# Reading side-chain changes in a minibinder for a bacterial DNA-binding protein

The target was a DNA-binding protein from Gammaproteobacteria.

Target sequence: MPNTSITEQARQQARENLVKRGQSAKDFAEQHNLNPSTVYAVLSGQSRCRRGEAHRAAVLLGIKDGVIEQ

The starting binder, 77 residues long: GPPDDEEDPRLAYEFLQAVGRGASLDTLKRIYDRSRDRSMIENLENMIELHPSDDPGFDAERARAKIEALKAIVAAQ

Here is the predicted structure of the unmutated complex.
Amino acid sequence: MPNTSITEQARQQARENLVKRGQSAKDFAEQHNLNPSTVYAVLSGQSRCRRGEAHRAAVLLGIKDGVIEQ
Amino acid sequence: GPPDDEEDPRLAYEFLQAVGRGASLDTLKRIYDRSRDRSMIENLENMIELHPSDDPGFDAERARAKIEALKAIVAAQ
Repeated sequence: MPNTSITEQARQQARENLVKRGQSAKDFAEQHNLNPSTVYAVLSGQSRCRRGEAHRAAVLLGIKDGVIEQ
Repeated sequence: GPPDDEEDPRLAYEFLQAVGRGASLDTLKRIYDRSRDRSMIENLENMIELHPSDDPGFDAERARAKIEALKAIVAAQ
């Protein structure tokens, strides 16, 4: 699947990667200065990740390609 | 805090917290109905492992049991 779109397959891979690293969604959020609720919404599929913090989270999680600002 | 844009991301977080903290099945059903996402229950199972292990108010076994009960209710529809 293209990295420029959001797919459930990409979200599942991101969730599995976090589990393999022993990293919680909260740990990821803290590492990247994101709200934990945003990371949960992105990983669950609730967020469309169009802009703002959800977009940034999706890019950092490897779910989509994009430009982010730190 | 919630994002300020297109969506309220708190729903997924609220759902995970509710299952892990022993919310009633009626409450869980209402959250599920608000989600408009039939796959959210399935994805939520995987998110239990992503919750911090040092949260004493969150019970992973209870969360899994609640999810299974909710699946049964939804499947009966």

The site on the target combined helical residues, including Q12, R15, L18, V19, Y40, L43 and S44, with loops at G22–S24 and G45–R51. All structures and effects described here came from computational prediction rather than measurement, so real binding may differ.

Each mutant was compared with the reference, meaning the best design up to that point. The first reference was the starting binder, which could not be placed on the target with confidence. Residues below belong to the binder unless identified as the target's.

## Mutant 1: N43Y

N43Y was computed to weaken binding. Position 43 lay in helix 3, where a small amide gave way to a large aromatic ring. Neither version had a reliable placement, so no contact could explain the result.

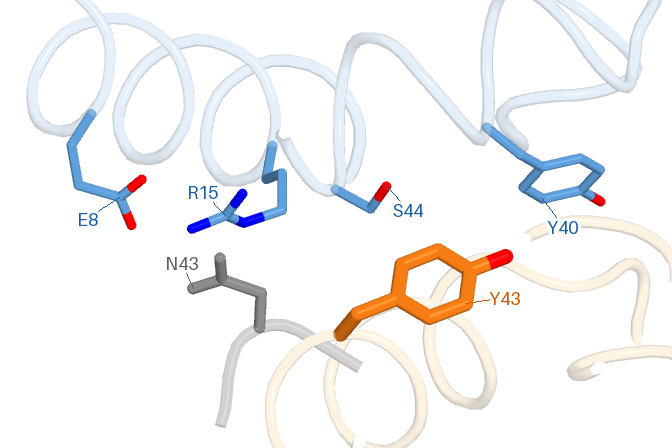
N43Y near target E8, R15, Y40 and S44, with the old side chain in gray, the new one in orange and target residues in blue. These views use one predicted model apiece and draw its polar contacts as dashes; only those that persist from model to model count as bonds in the text.

## Mutant 2: L16Y

In a word, the prediction for L16Y was worse. With either leucine or tyrosine at this helix 1 position, the binder's location remained uncertain and gave no clue to the cause. The starting binder stayed the reference.

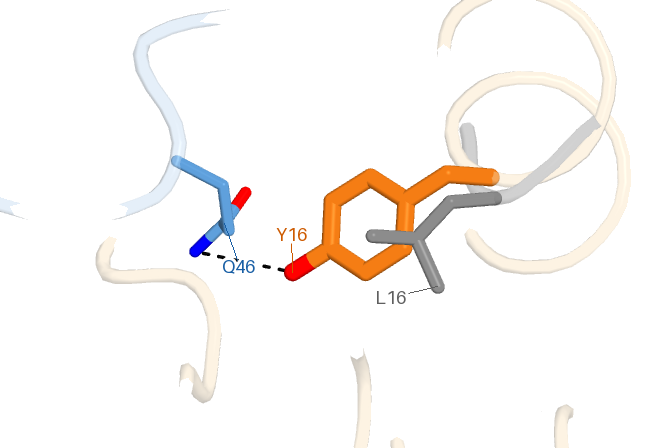
L16Y near target Q46, with the old binder laid onto the new pose.

## Mutant 3: L16F

With L16F, the binder outperformed the reference in the prediction. A well-defined pose emerged, with F16 of helix 1 resting against target Y40. Aromatic rings offer each other broad nonpolar surfaces, which may have helped to settle the binder. Tyrosine had not done the same, so its extra hydroxyl apparently mattered in this background. L16F was carried forward.

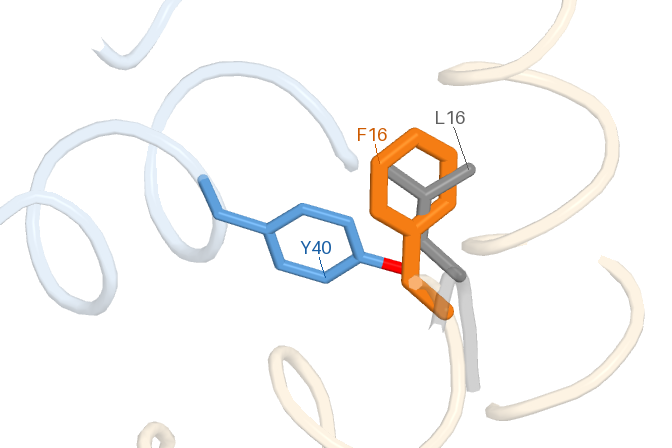
L16F beside target Y40.

## Mutant 4: N43Y

Now alongside F16, N43Y gave much weaker computed binding. N43 had lain against target S44 and Q46, whereas the tyrosine mutant had no dependable pose. The larger ring may have been hard to accommodate in the interface as it then stood.

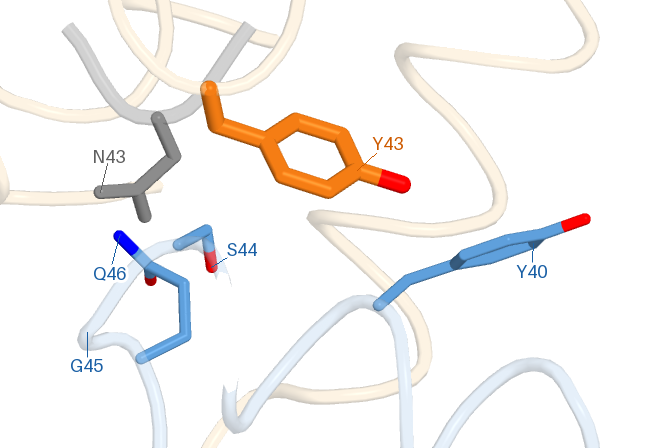
N43Y with target Y40, S44, G45 and Q46.

## Mutant 5: N46W, M47I and D54S

The modelled verdict on N46W, M47I and D54S together was worse. In helix 3, N46 had touched target R15 and hydrogen-bonded to the backbone of target S44. M47 had nestled against target Y40, L43 and S44, while D54 had hydrogen-bonded to the backbone of target A25. The pose became uncertain, and no single change could be blamed.

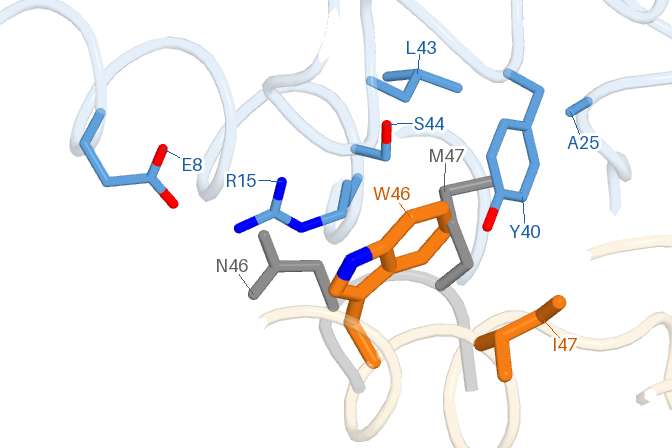
N46W and M47I laid onto the earlier pose, near target R15, Y40, L43 and S44.

## Mutant 6: D4Q

The D4Q mutant was predicted to underperform the reference. The loop residue D4 had only grazed target R51, yet with glutamine the binder lost its clear placement. Removing a negative charge near the target's arginine-rich loop may have reduced a longer-range attraction.

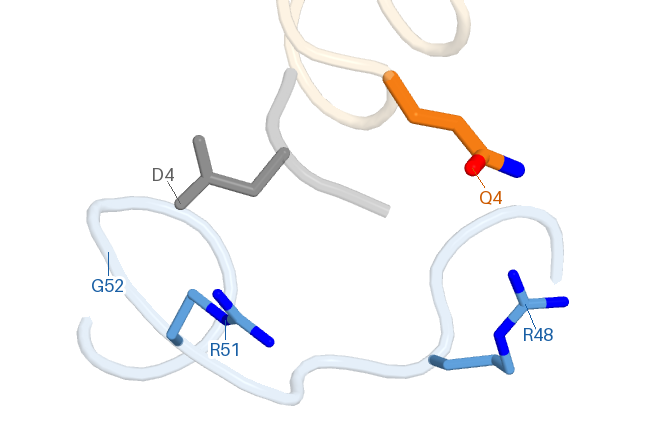
D4Q laid onto the earlier pose, near target R48, R51 and G52.

## Mutant 7: N46D

Computed binding fell sharply with N46D, and the pose became unreliable. Aspartate is about the size of asparagine, but its charged side chain cannot donate a hydrogen bond. N46's bond to the backbone of target S44 therefore seemed more valuable than a negative charge beside target R15.

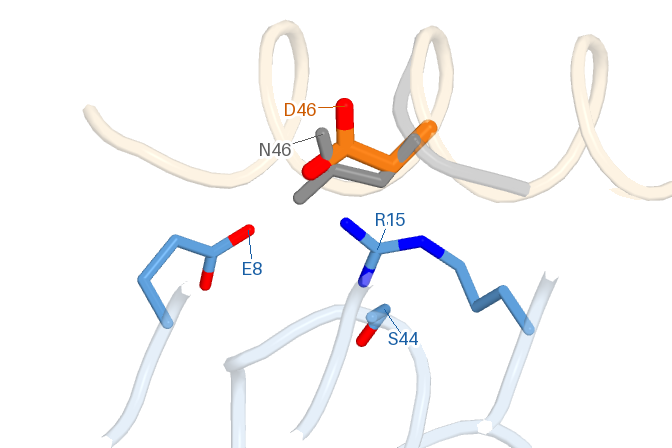
N46D laid onto the earlier pose, near target E8, R15 and S44.

## Mutant 8: N46H, M47F and S53E

For N46H, M47F and S53E, the prediction was far worse. S53, also in helix 3, had merely brushed target S24, but N46 and M47 had engaged target R15, Y40, L43 and S44 between them. No trustworthy pose remained. Rigid rings may have fitted poorly there, although the new glutamate could also have contributed.

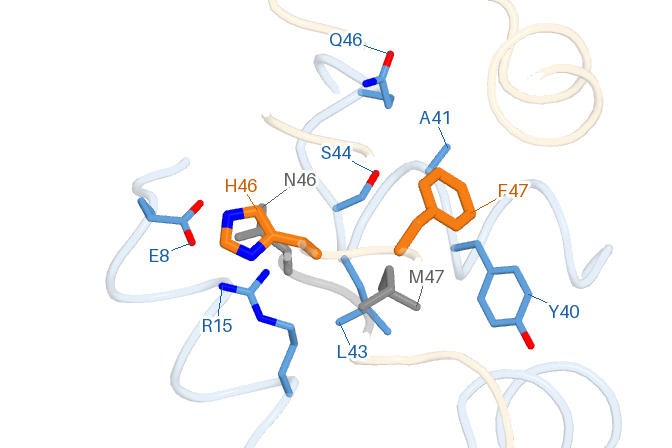
M47F and N46H with target R15, Y40, L43 and S44.

## Mutant 9: L50P

L50P left the binder far behind the reference in the prediction. L50 had leaned on target R15 and L18, and the mutant could not be docked with confidence. Proline lacks both leucine's reach and a backbone amide hydrogen, so it probably cost packing and disturbed helix 3.

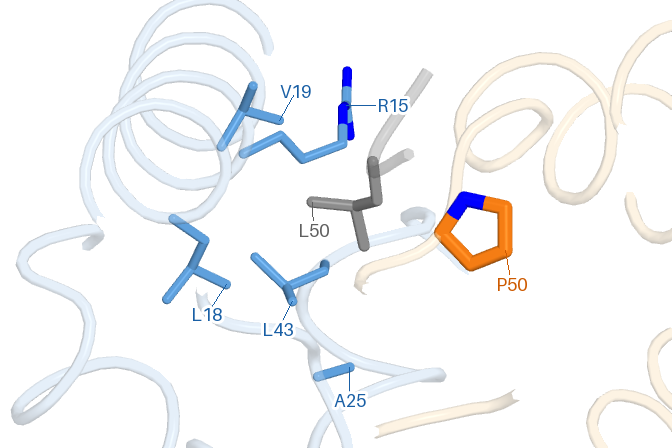
L50P laid onto the earlier pose, near target R15, L18 and V19.

## Mutant 10: E6L

Much weaker binding was computed for E6L. From its loop, E6 had touched and hydrogen-bonded to target S47. Leucine's side chain offers neither a hydrogen bond nor a charge to complement nearby target R48, which may explain why the placement became doubtful.

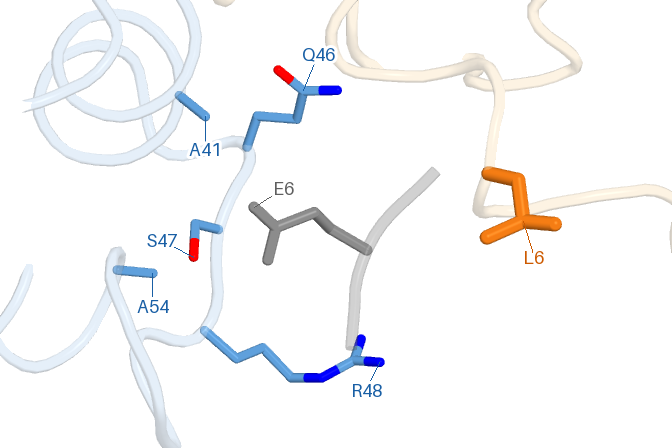
E6L laid onto the earlier pose, near target Q46, S47 and R48.

## Mutant 11: S53L

In short, S53L was predicted to be far better. Where serine had scarcely reached target S24, leucine lay against target V19, G22 and S24. Its larger nonpolar side chain plausibly covered surface that serine had left open. Next door, D54 gained a hydrogen bond to target S24, although E6 lost its packing against target S47. S53L joined F16 in the new reference.

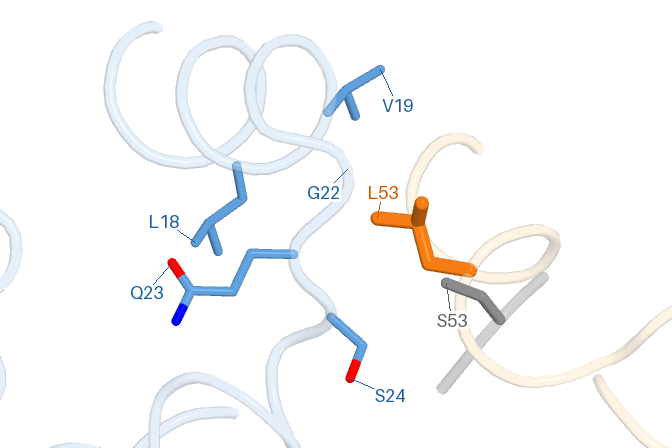
S53L with target L18, V19, G22, Q23 and S24.

## Mutant 12: F16L, E49P and L53K

Carrying F16L, E49P and L53K, the modelled binder greatly underperformed the reference. L16 still met target Y40, and P49 in helix 3 still met target V19, but E49's hydrogen bond to target Q12 vanished. K53 held none of leucine's contacts.

The binder also shifted. A12 and N43 formed new hydrogen bonds, while D5, Y13 and N46 lost interactions with target S47, P36 and R15, respectively. Both a helical proline and the loss of L53 were plausible causes, but the three changes were not separated.

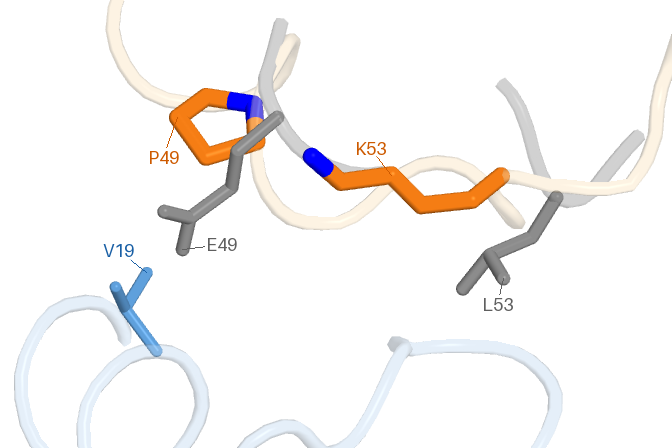
L53K and E49P near target V19, with the old binder laid onto the new pose.

## Mutant 13: E6W

E6W greatly weakened computed binding. In this reference E6 formed a salt bridge with target R48, whereas tryptophan found no lasting partner. A12 also lost contact with target Y40, and new packing by L50 and D54 did not compensate. Together with E6L, this suggested that the target's basic loop preferred an acidic neighbor to a hydrophobic one.

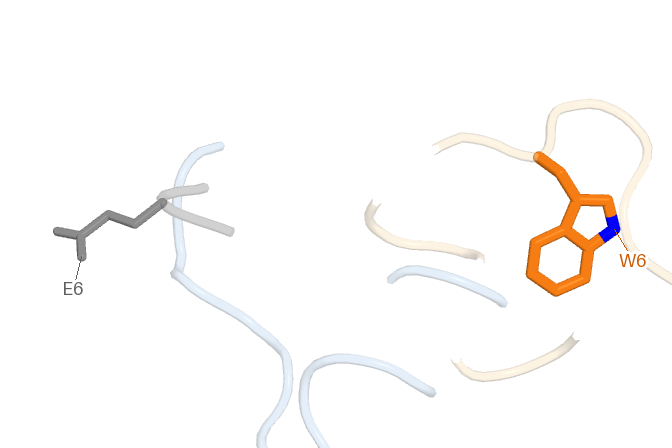
E6W with the old binder laid onto the new pose and no target residue close enough to draw.

## Mutant 14: L50I

The predicted verdict on L50I was far worse. Isoleucine kept the contact with target R15 and added target V19, while D5 lost its hydrogen bond to target S47. The local contacts did not explain so large a drop. Isoleucine branches closer to the backbone than leucine, which may have altered how helix 3 sat.

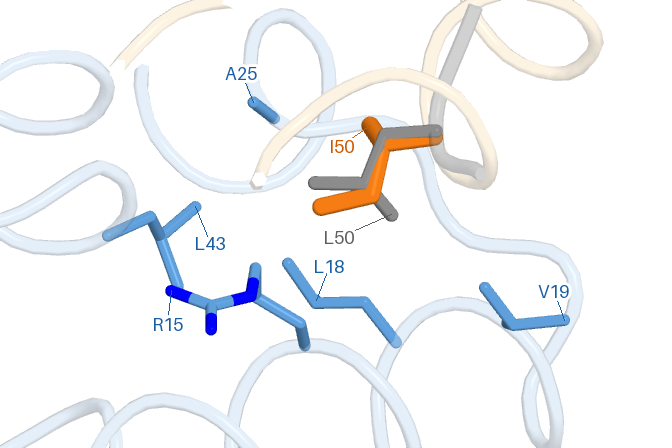
L50I with target R15, L18, V19, A25 and L43.

## Mutant 15: D5N, P9Q and M47F

With D5N, P9Q and M47F, the binder was predicted to fall far short of the reference. The loop residue D5 had hydrogen-bonded to target S47, P9 in helix 1 had touched target S37, and M47 had met target Y40, L43 and S44. As in mutant 8, the pose became uncertain. The shared M47F was a suspect, but it was never tested alone.

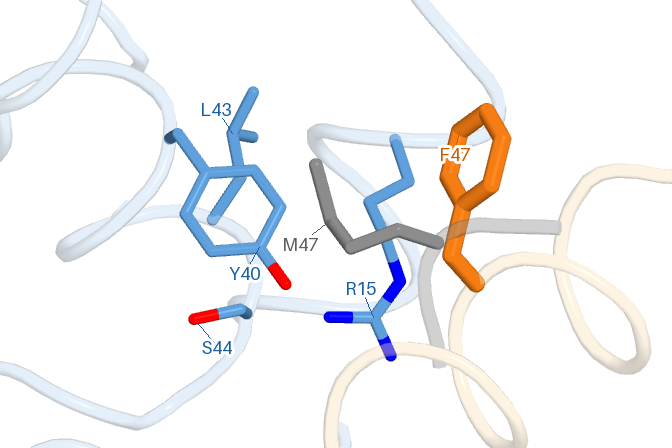
M47F laid onto the earlier pose, near target R15, Y40, L43 and S44.

## Mutant 16: F16Y, I41L and N43Y

Tighter binding was computed for F16Y, I41L and N43Y together. Y16 retained the contact with target Y40, and Y43 added target G45 to asparagine's contacts with target S44 and Q46. Position 41 in helix 3 had no consistent target contact before or after. Elsewhere, E49 gained a salt bridge with target R15.

Both tyrosines had been setbacks earlier. Perhaps an interface steadied by L53 could accommodate them, or perhaps the changes helped one another. None could be credited alone, and all three were carried forward.

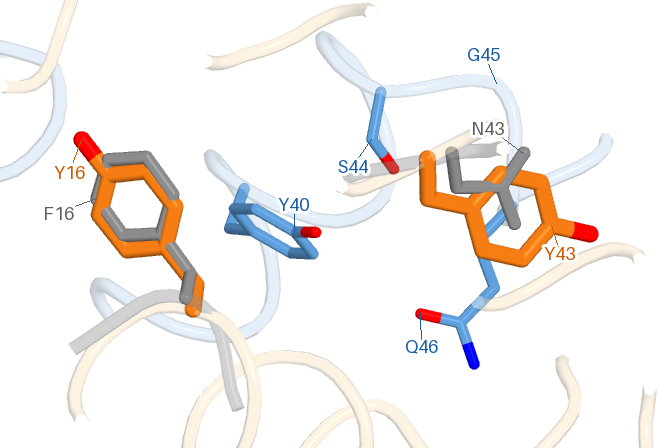
N43Y and F16Y with target Y40, S44, G45 and Q46.

## Mutant 17: E7A

One word summed up the prediction for E7A: worse. Glutamate and alanine at this loop position both only skimmed target Q46, but L50 lost its contact with target R15. The effect was presumably indirect, perhaps arising from reduced negative charge or altered loop shape.

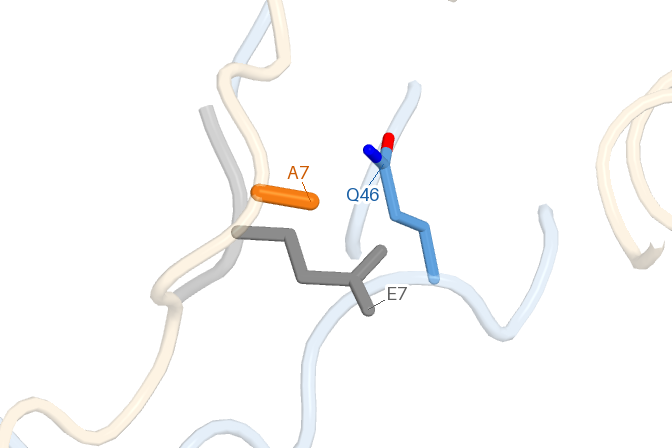
E7A beside target Q46.

## Mutant 18: Y16W

The Y16W mutant trailed the reference in the prediction. Tryptophan still rested on target Y40, and L50 gained contact with target V19, but E49 lost both its hydrogen bond to target Q12 and its salt bridge with target R15. The bulkier ring may have nudged the binder enough to disrupt those polar links.

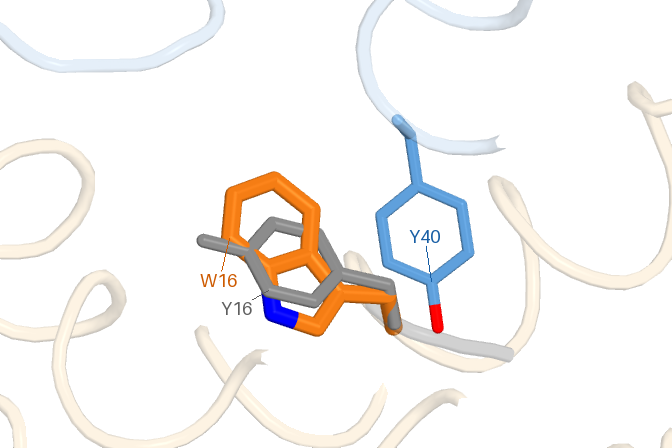
Y16W beside target Y40.

## The best design and what the target favored

Mutant 16 was the best design overall. It differed from the start by L16Y, I41L, N43Y and S53L, had a confidently modelled interface, and was predicted to be far better than the starting binder.

Final sequence: GPPDDEEDPRLAYEFYQAVGRGASLDTLKRIYDRSRDRSMLEYLENMIELHPLDDPGFDAERARAKIEALKAIVAAQ

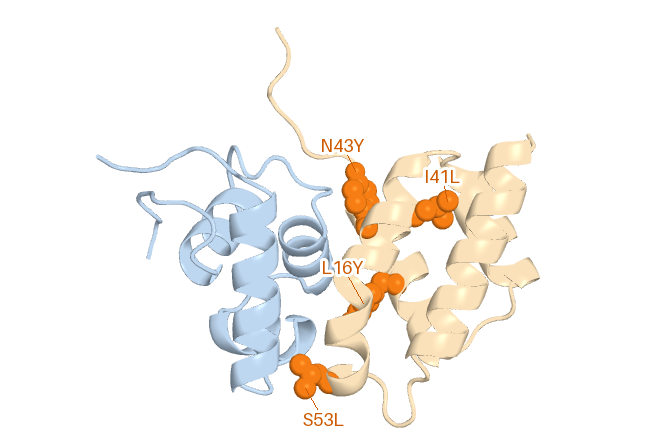
The final complex, with the target in pale blue, the binder in pale orange and side chains that differ from the start as orange spheres.

In helix 1, the predictions favored an aromatic ring at position 16 against target Y40, supported by P9, A12 and Y13. Phenylalanine served, as did tyrosine in the final combination, while tryptophan fared less well.

In helix 3, they favored leucine at 53 against the target's G22–S24 loop, leucine at 50 against target R15 and L18, and asparagine at 46 bonding to the backbone of target S44. The best design also kept flexible, nonpolar M47 against target Y40 and L43, acidic E49 beside target Q12 and R15, and D54 bonded to target S24. Tyrosine at 43 was favored only in the final combination.

In the N-terminal loop, the predictions favored keeping acidic residues, especially E6 near target S47 and R48. They argued against hydrophobic side chains at 6, aspartate at 46, and proline or isoleucine at 50.